Editing a small binder against a bacterial inclusion body protein

The landmark of this site is a lone phenylalanine, the only aromatic residue in a patch otherwise made of small and greasy side chains with charges around the rim. It belongs to an inclusion body protein from Gammaproteobacteria, and the sequence used here may be only one domain of it.

Target sequence: MTSEPIKSPSSSVAAANNVLLIVDAESLLEKYPTPSMEAEKPTTISDGFIFVASGPPSEKNAKNDSKLTLTASNGKTFHIRGRTVSLIAEHSVVFYDMAVGDTKVLSPPKLQVSSGLTVPAPNPENPTQPGSHQADDHYWECTHLTPGVAACELSFLLVNQNCEVMGYFRWEVEVKLSA

That phenylalanine is F51. Near it are the target's hydrophobic residues I22, V85 and L87, the acids D24 and E26, the arginines R81 and R83, and a run of alanines at A14 to A16. The binder is a 66-residue minibinder that lays four strands over this surface.

Starting binder: QSHRRITMELVDAYDSPNIRFRRYLLTYGDGDTVTIDMRTDIERDEDGEPVEHVTITERYRRRPRQ

Predicted structure:
Amino acid sequence: MTSEPIKSPSSSVAAANNVLLIVDAESLLEKYPTPSMEAEKPTTISDGFIFVASGPPSEKNAKNDSKLTLTASNGKTFHIRGRTVSLIAEHSVVFYDMAVGDTKVLSPPKLQVSSGLTVPAPNPENPTQPGSHQADDHYWECTHLTPGVAACELSFLLVNQNCEVMGYFRWEVEVKLSA
Amino acid sequence: QSHRRITMELVDAYDSPNIRFRRYLLTYGDGDTVTIDMRTDIERDEDGEPVEHVTITERYRRRPRQ
């Protein structure tokens, strides 16, 4: 199936810019061993714990710093997802709030949840015929309104494999949106 | 203290009208790596409107220790 989507330039215009925030949960919990257990008073973290992977190719390593540069035309929508990185997948992250200080530059983020998505899964009874299961997808959606800089506060929590909250955190990041 | 610093590098990218792919290599200070692939497939729903499917895959490799 490569005929219509390959030849259609509109697919790039309709697609949101996908941003992945990758949290180094092990290092974060090591630096903040007694983080806040109150969602309204998260522990503010320093840089160096969150990597940003964005849609357009970057010419350099994505670094853990307080500046995030996104290149997009006005009106381009961003979908922001979170994941952790660990060698044994011990943690998960939930970004439960995202605040923007300059809403003339970047629209107020809105949480979007897609429930009941069907995803491929192995079928043990028939391994050559994949099965599926239902899963939720969630992301924060915001739109580039005007080139500029917006101070943002990204609030997240970490959970362990038993769905127990390990702490509440806040990352303060300056998002630069170029013309 | 054996705290491991991580660096991230974009090591592969592919774009077409219906596929966007990015591969990131995260390298720990001791040589362990994690590869993170972010793949967006653009498909059409029943009304012909584009719909994105995002797949994120992590692969871990531990470097043998001396």

Each design below carried one mutation on the best binder so far, called the parent. Structures and outcomes alike were computed, by comparing modelled interfaces, and nothing was measured.

The first mutation was I6->F, on the binder's first strand. I6 packed against the target's D24 and F51. If this binder is edited by I6->F, it is predicted to bind the target less strongly. F6 kept both contacts and added V85, but the whole binder shifted in its modelled pose. The bulkier ring may not fit without that shift. The parent stayed as it was.

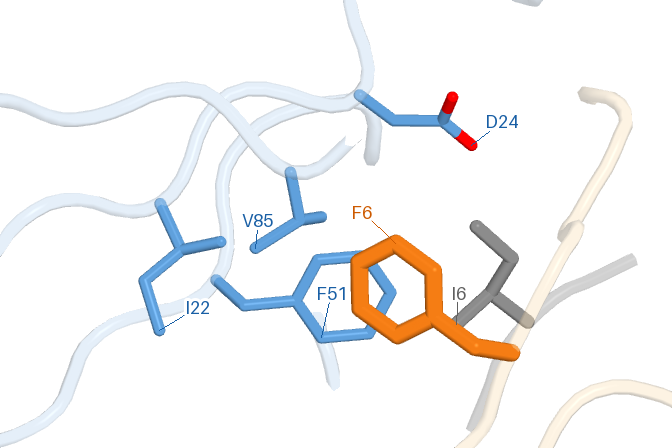
Close-up of I6->F, old side chain in gray and new one in orange, with target residues I22, D24, F51 and V85 in blue. Throughout, dashed lines are the polar contacts of just the one model drawn; the text follows the consensus of the predictions, so the two can differ.

Next came P17->D, in a binder loop where P17 had no lasting contact with the target. Quick pass on P17->D: it seems binding-neutral, as far as the model can tell. D17 only brushed the target's S12, so there was little interaction to gain or lose. The mutation was not carried forward.

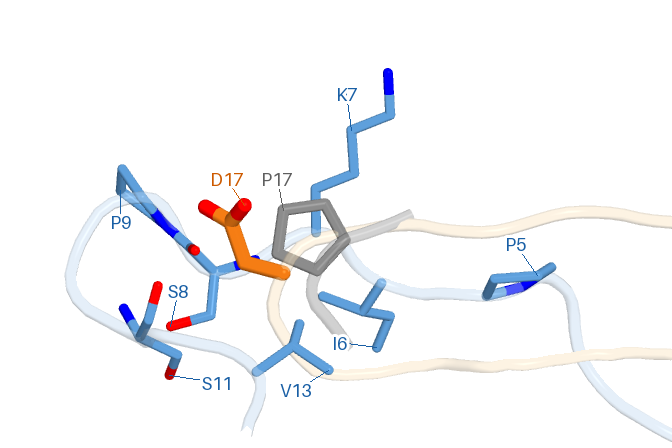
Close-up of P17->D, with target residues P5, I6, K7, S8, P9, S11 and V13 drawn.

E58->D shortened an acid on the fourth strand, where E58 touched the target's R83 and T84 only lightly. What is modeled in this case is E58->D, and it appears to leave predicted binding unaffected. D58 formed a salt bridge with R83, and the binder's I42 packed on A15. However, Y60 lost its hydrogen bond to the backbone of S86 and its packing there. These gains and losses may offset each other. The parent was kept.

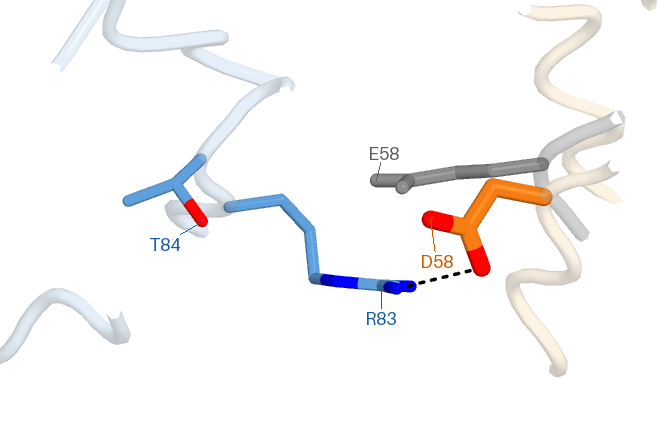
Close-up of E58->D, with target residues R83 and T84 drawn.

M8->W went into the first strand, where M8 packed on the target's F51 and A53. The M8->W change is predicted to hurt binding, and by a large margin. The model could not settle on a placement for W8. Tryptophan is much larger and more rigid than methionine, so crowding is a plausible cause. The parent was unchanged.

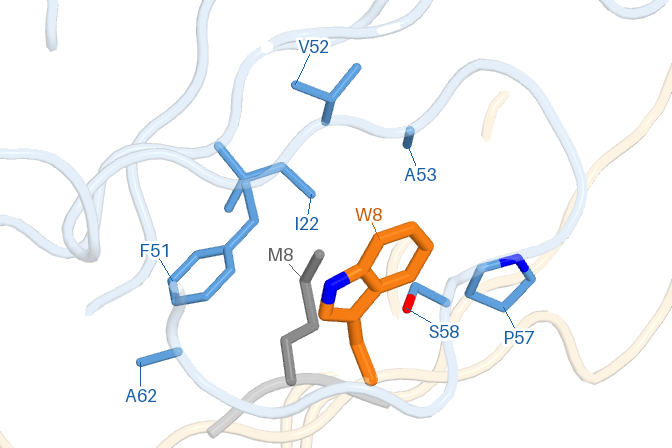
Close-up of M8->W, with target residues I22, F51, V52, A53, P57, S58 and A62 drawn.

E52->R reversed a charge on the fourth strand, where the side chain of E52 made a hydrogen bond to the backbone of the target's A16. My guess, following the model, is that E52->R weakens binding severely. R52 gave up that bond and made one to H79 instead. Swapping an acid for a positive charge may simply not suit this spot. The design was dropped.

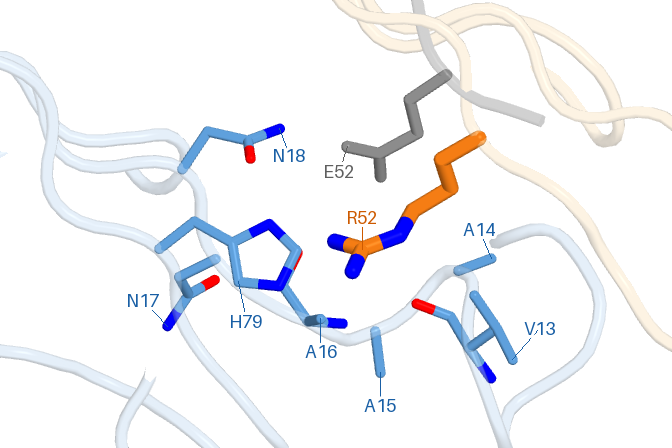
Close-up of E52->R, with target residues V13, A14, A15, A16, N17, N18 and H79 drawn.

E52->Y tested the same position with a large aromatic, again replacing the hydrogen bond from E52 to the backbone of A16. If this binder is edited by E52->Y, it is predicted to bind the target far less strongly. Y52 had no reliable placement in the model. Tyrosine is bulky and lacks the acid's charge, and either could matter. The parent stayed.

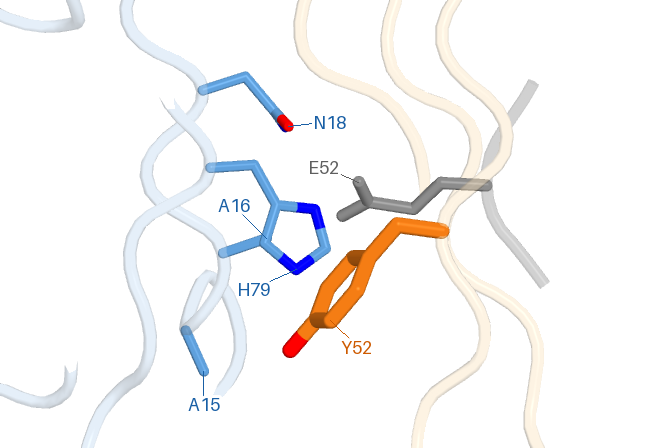
Close-up of E52->Y, with target residues A15, A16, N18 and H79 drawn.

E52->D kept the acid but shortened the side chain, starting from the same E52 and its bond to the backbone of A16. Quick pass on E52->D: it seems to help binding, by a clear predicted margin. D52 kept the hydrogen bond and also packed on A15, as did the binder's P50. A compact acid may suit these small alanines. This design became the new parent.

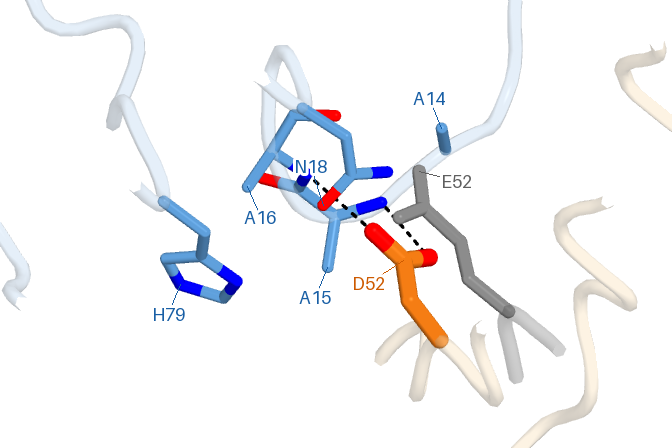
Close-up of E52->D, with target residues A14, A15, A16, N18 and H79 drawn.

I36->E put a charge on the third strand, where I36 packed on the target's I22. What is modeled in this case is I36->E, and it appears to impair predicted binding badly. E36 could not be placed with any confidence. A charged side chain is a poor partner for a greasy one like I22, which probably explains the loss. The parent, with D52, was retained.

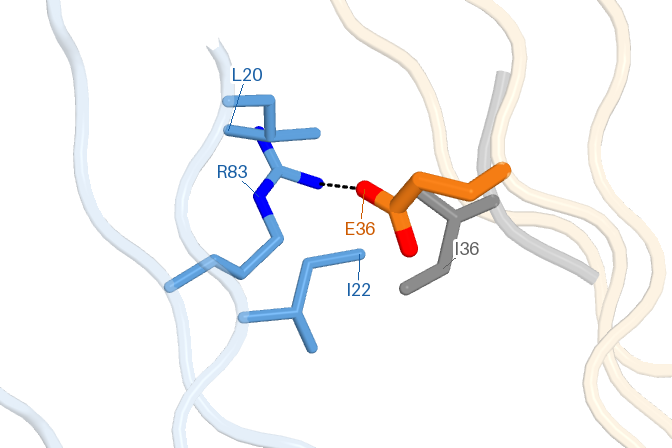
Close-up of I36->E, with target residues L20, I22 and R83 drawn.

Y28->L, on the second strand, replaced a tyrosine that packed on the target's L87. The Y28->L change is predicted to hurt binding. L28 made only slight contact with V85 and L87. Nearby, the binder's L26 moved from V85 to I22, Y60 picked up V85, and P50 lost A15. Leucine is smaller than tyrosine and has no ring, so it may cover L87 less well. The parent did not change.

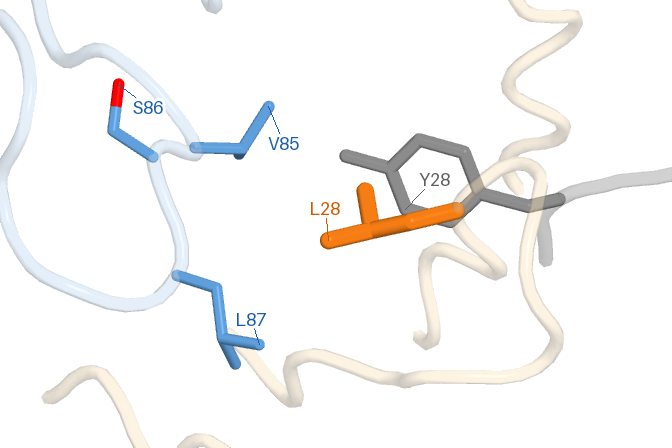
Close-up of Y28->L, with target residues V85, S86 and L87 drawn.

I36->M returned to the position facing I22, this time with another hydrophobic side chain. My guess, from the modelled result, is that I36->M weakens binding. M36 still packed on I22, but the binder's pose shifted and P50 lost its contact with A15. The longer, more flexible methionine may fit less neatly than isoleucine. The parent kept I36.

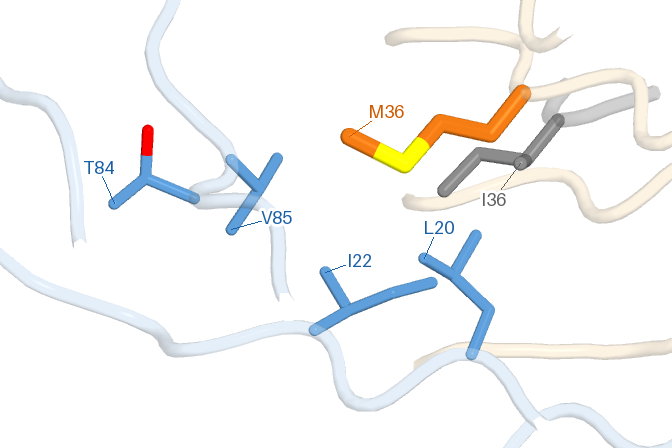
Close-up of I36->M, with target residues L20, I22, T84 and V85 drawn.

Y28->R offered a positive charge in place of the tyrosine packed on L87, with the target's acids D24 and E26 not far off. If this binder is edited by Y28->R, it is predicted to bind the target far less strongly. R28 only grazed D24, E26, S27 and V85, and the pose shifted. L26 lost V85, while P50 and D52 lost A15. The likely cost is the aromatic packing on L87, with no firm salt bridge to repay it. The parent stayed.

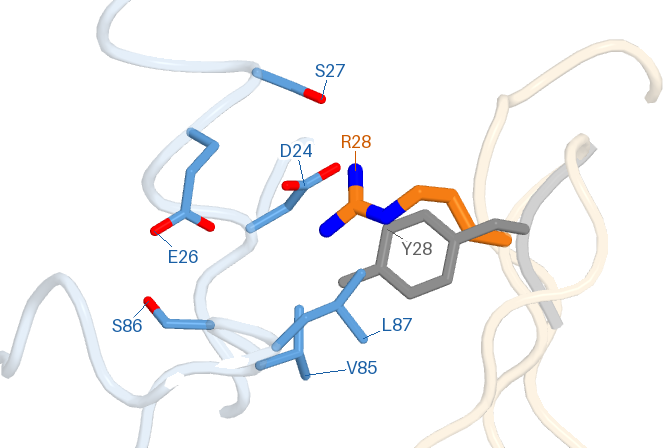
Close-up of Y28->R, with target residues D24, E26, S27, V85, S86 and L87 drawn.

T40->Q lengthened a polar side chain at the end of the third strand, where T40 hydrogen-bonded to the target's N18. Quick pass on T40->Q: it seems binding-neutral in the prediction. Q40 kept that bond and added one to the backbone of A16. The binder's R20 bonded to N17 but came close to K76, which has the same charge, and D52 lost its contacts with A15 and A16. The new bonds may only have replaced the old ones. The mutation was not adopted.

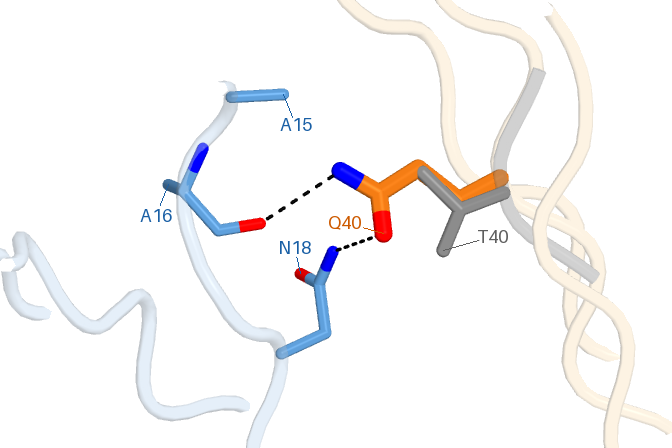
Close-up of T40->Q, with target residues A15, A16 and N18 drawn.

R4->E reversed a charge in the loop before the first strand. R4 had a salt bridge with E26 in the starting design, but in the current parent it only lightly touched D24 and E26. What is modeled in this case is R4->E, and it appears to impair predicted binding. E4 held no lasting contact, H3 packed on L87, and P50 lost A15. A negative charge near two target acids is likely unwelcome. R4 was retained.

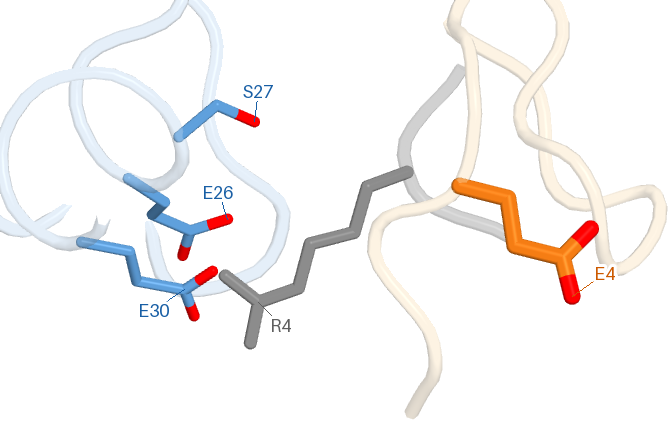
Close-up of R4->E, with target residues E26, S27 and E30 drawn.

Y60->R changed the far end of the fourth strand, where Y60 packed on L87 in this parent. The Y60->R change is predicted to help binding, by a clear margin. R60 still packed on L87, reached A89, and made a hydrogen bond to the backbone of S86, while L26 gained packing on F51. Arginine's long side chain can pack and hydrogen-bond at once, which may be the advantage. This design became the parent, now with D52 and R60.

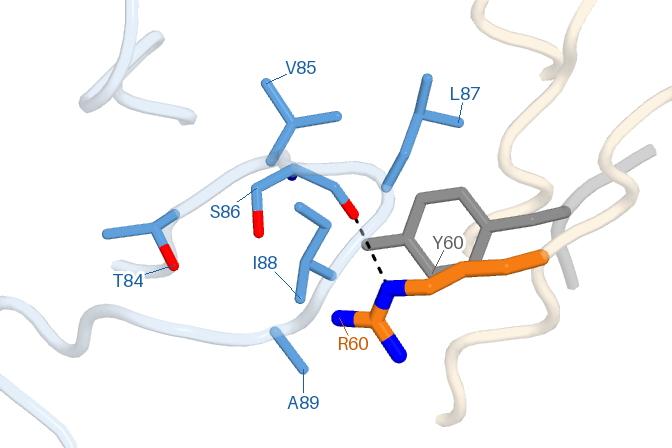
Close-up of Y60->R, with target residues T84, V85, S86, L87, I88 and A89 drawn.

E58->F replaced the acid that lightly touched R83 and T84 with an aromatic. My guess, based on the model, is that E58->F weakens binding. F58 packed on R83, and Y28 gained a hydrogen bond to the backbone of V85. In return, L26 lost F51, I56 lost R83 and R60 lost A89. Giving up a negative charge beside R83 may also count against it. The parent was kept.

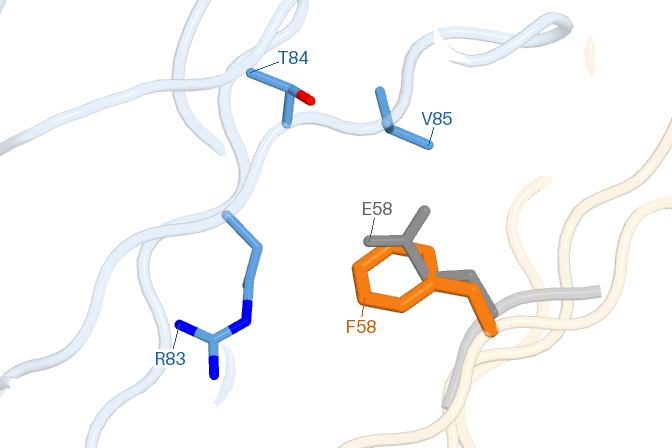
Close-up of E58->F, with target residues R83, T84 and V85 drawn.

D52->E restored the original residue at position 52, now alongside R60. In this parent D52 was only in light contact with A15 and A16. If this binder is edited by D52->E, it is predicted to bind the target just as strongly. E52 lightly touched A15, A16, N18 and H79, and R62 gained a hydrogen bond to the backbone of L87. Both side chains carry the same charge, which may be why either was tolerated. D52 stayed.

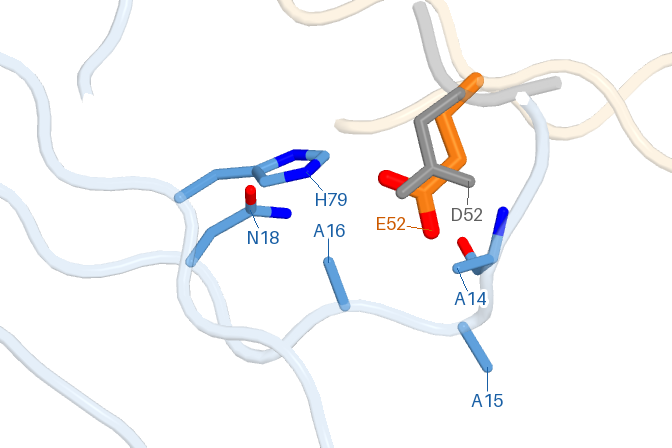
Close-up of D52->E, with target residues A14, A15, A16, N18 and H79 drawn.

I56->V trimmed a hydrophobic residue on the fourth strand that packed on L20 and R83. Quick pass on I56->V: it seems binding-neutral, by prediction. V56 held both contacts, P50 packed on A14, and D52 bonded to the backbone of A15. Valine is only slightly smaller and just as greasy, so little may have changed. The parent kept I56.

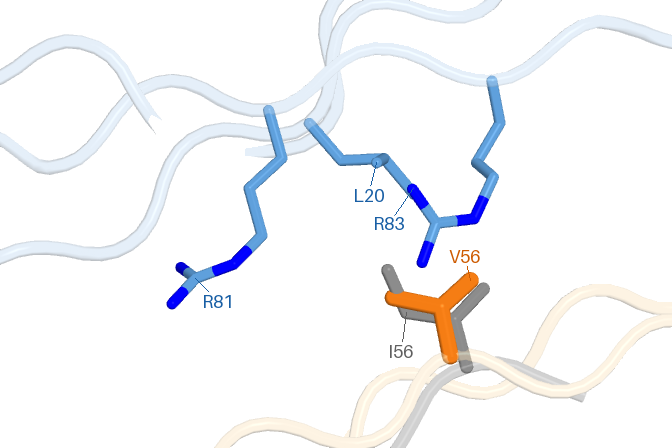
Close-up of I56->V, with target residues L20, R81 and R83 drawn.

E9->K reversed a charge on the first strand, at a residue with no lasting target contact. What is modeled in this case is E9->K, and it appears to leave predicted binding unaffected. K9 found no steady partner either, although P50 packed on V13. With position 9 away from the interface, its charge may matter little. The mutation was not carried forward.

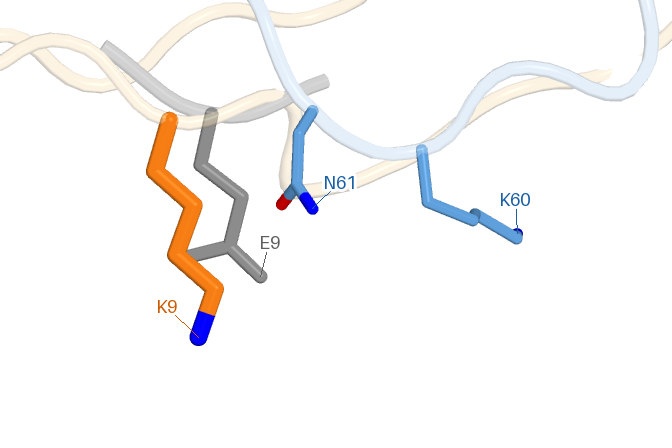
Close-up of E9->K, with target residues K60 and N61 drawn.

The best design overall was therefore the starting binder with E52->D and Y60->R, predicted to bind far more strongly than the start.

Final binder: QSHRRITMELVDAYDSPNIRFRRYLLTYGDGDTVTIDMRTDIERDEDGEPVDHVTITERRRRRPRQ

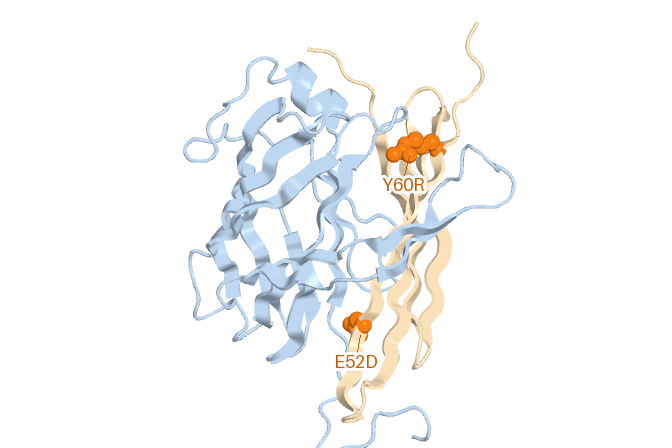
The whole final complex, target in pale blue and binder in pale orange, with the side chains that differ from the start as orange spheres.

What does this target want from a binder? The predictions favor a hydrophobic core that fits closely. I6 and M8 meet F51, L26 spans F51 and V85, and I36 covers I22. Larger aromatics at 6 and 8 were predicted to cost binding, as were both a charge and a longer methionine at 36. Position 28 favors tyrosine against L87, over leucine or arginine. Position 56 accepts isoleucine or valine against L20 and R83.

Around that core, charge matters. Position 52 favors an acid near the alanines, though aspartate's edge over glutamate appeared only before R60 was present. Position 58 tolerates either acid beside R83 but not phenylalanine. Position 4 favors a positive charge near D24 and E26, and position 60 favors an arginine that can both pack on L87 and bond to the backbone of S86. Position 40 needs a polar side chain that can reach N18, and threonine or glutamine will do. Changes at 9 and 17, away from firm contacts, are expected to bring little.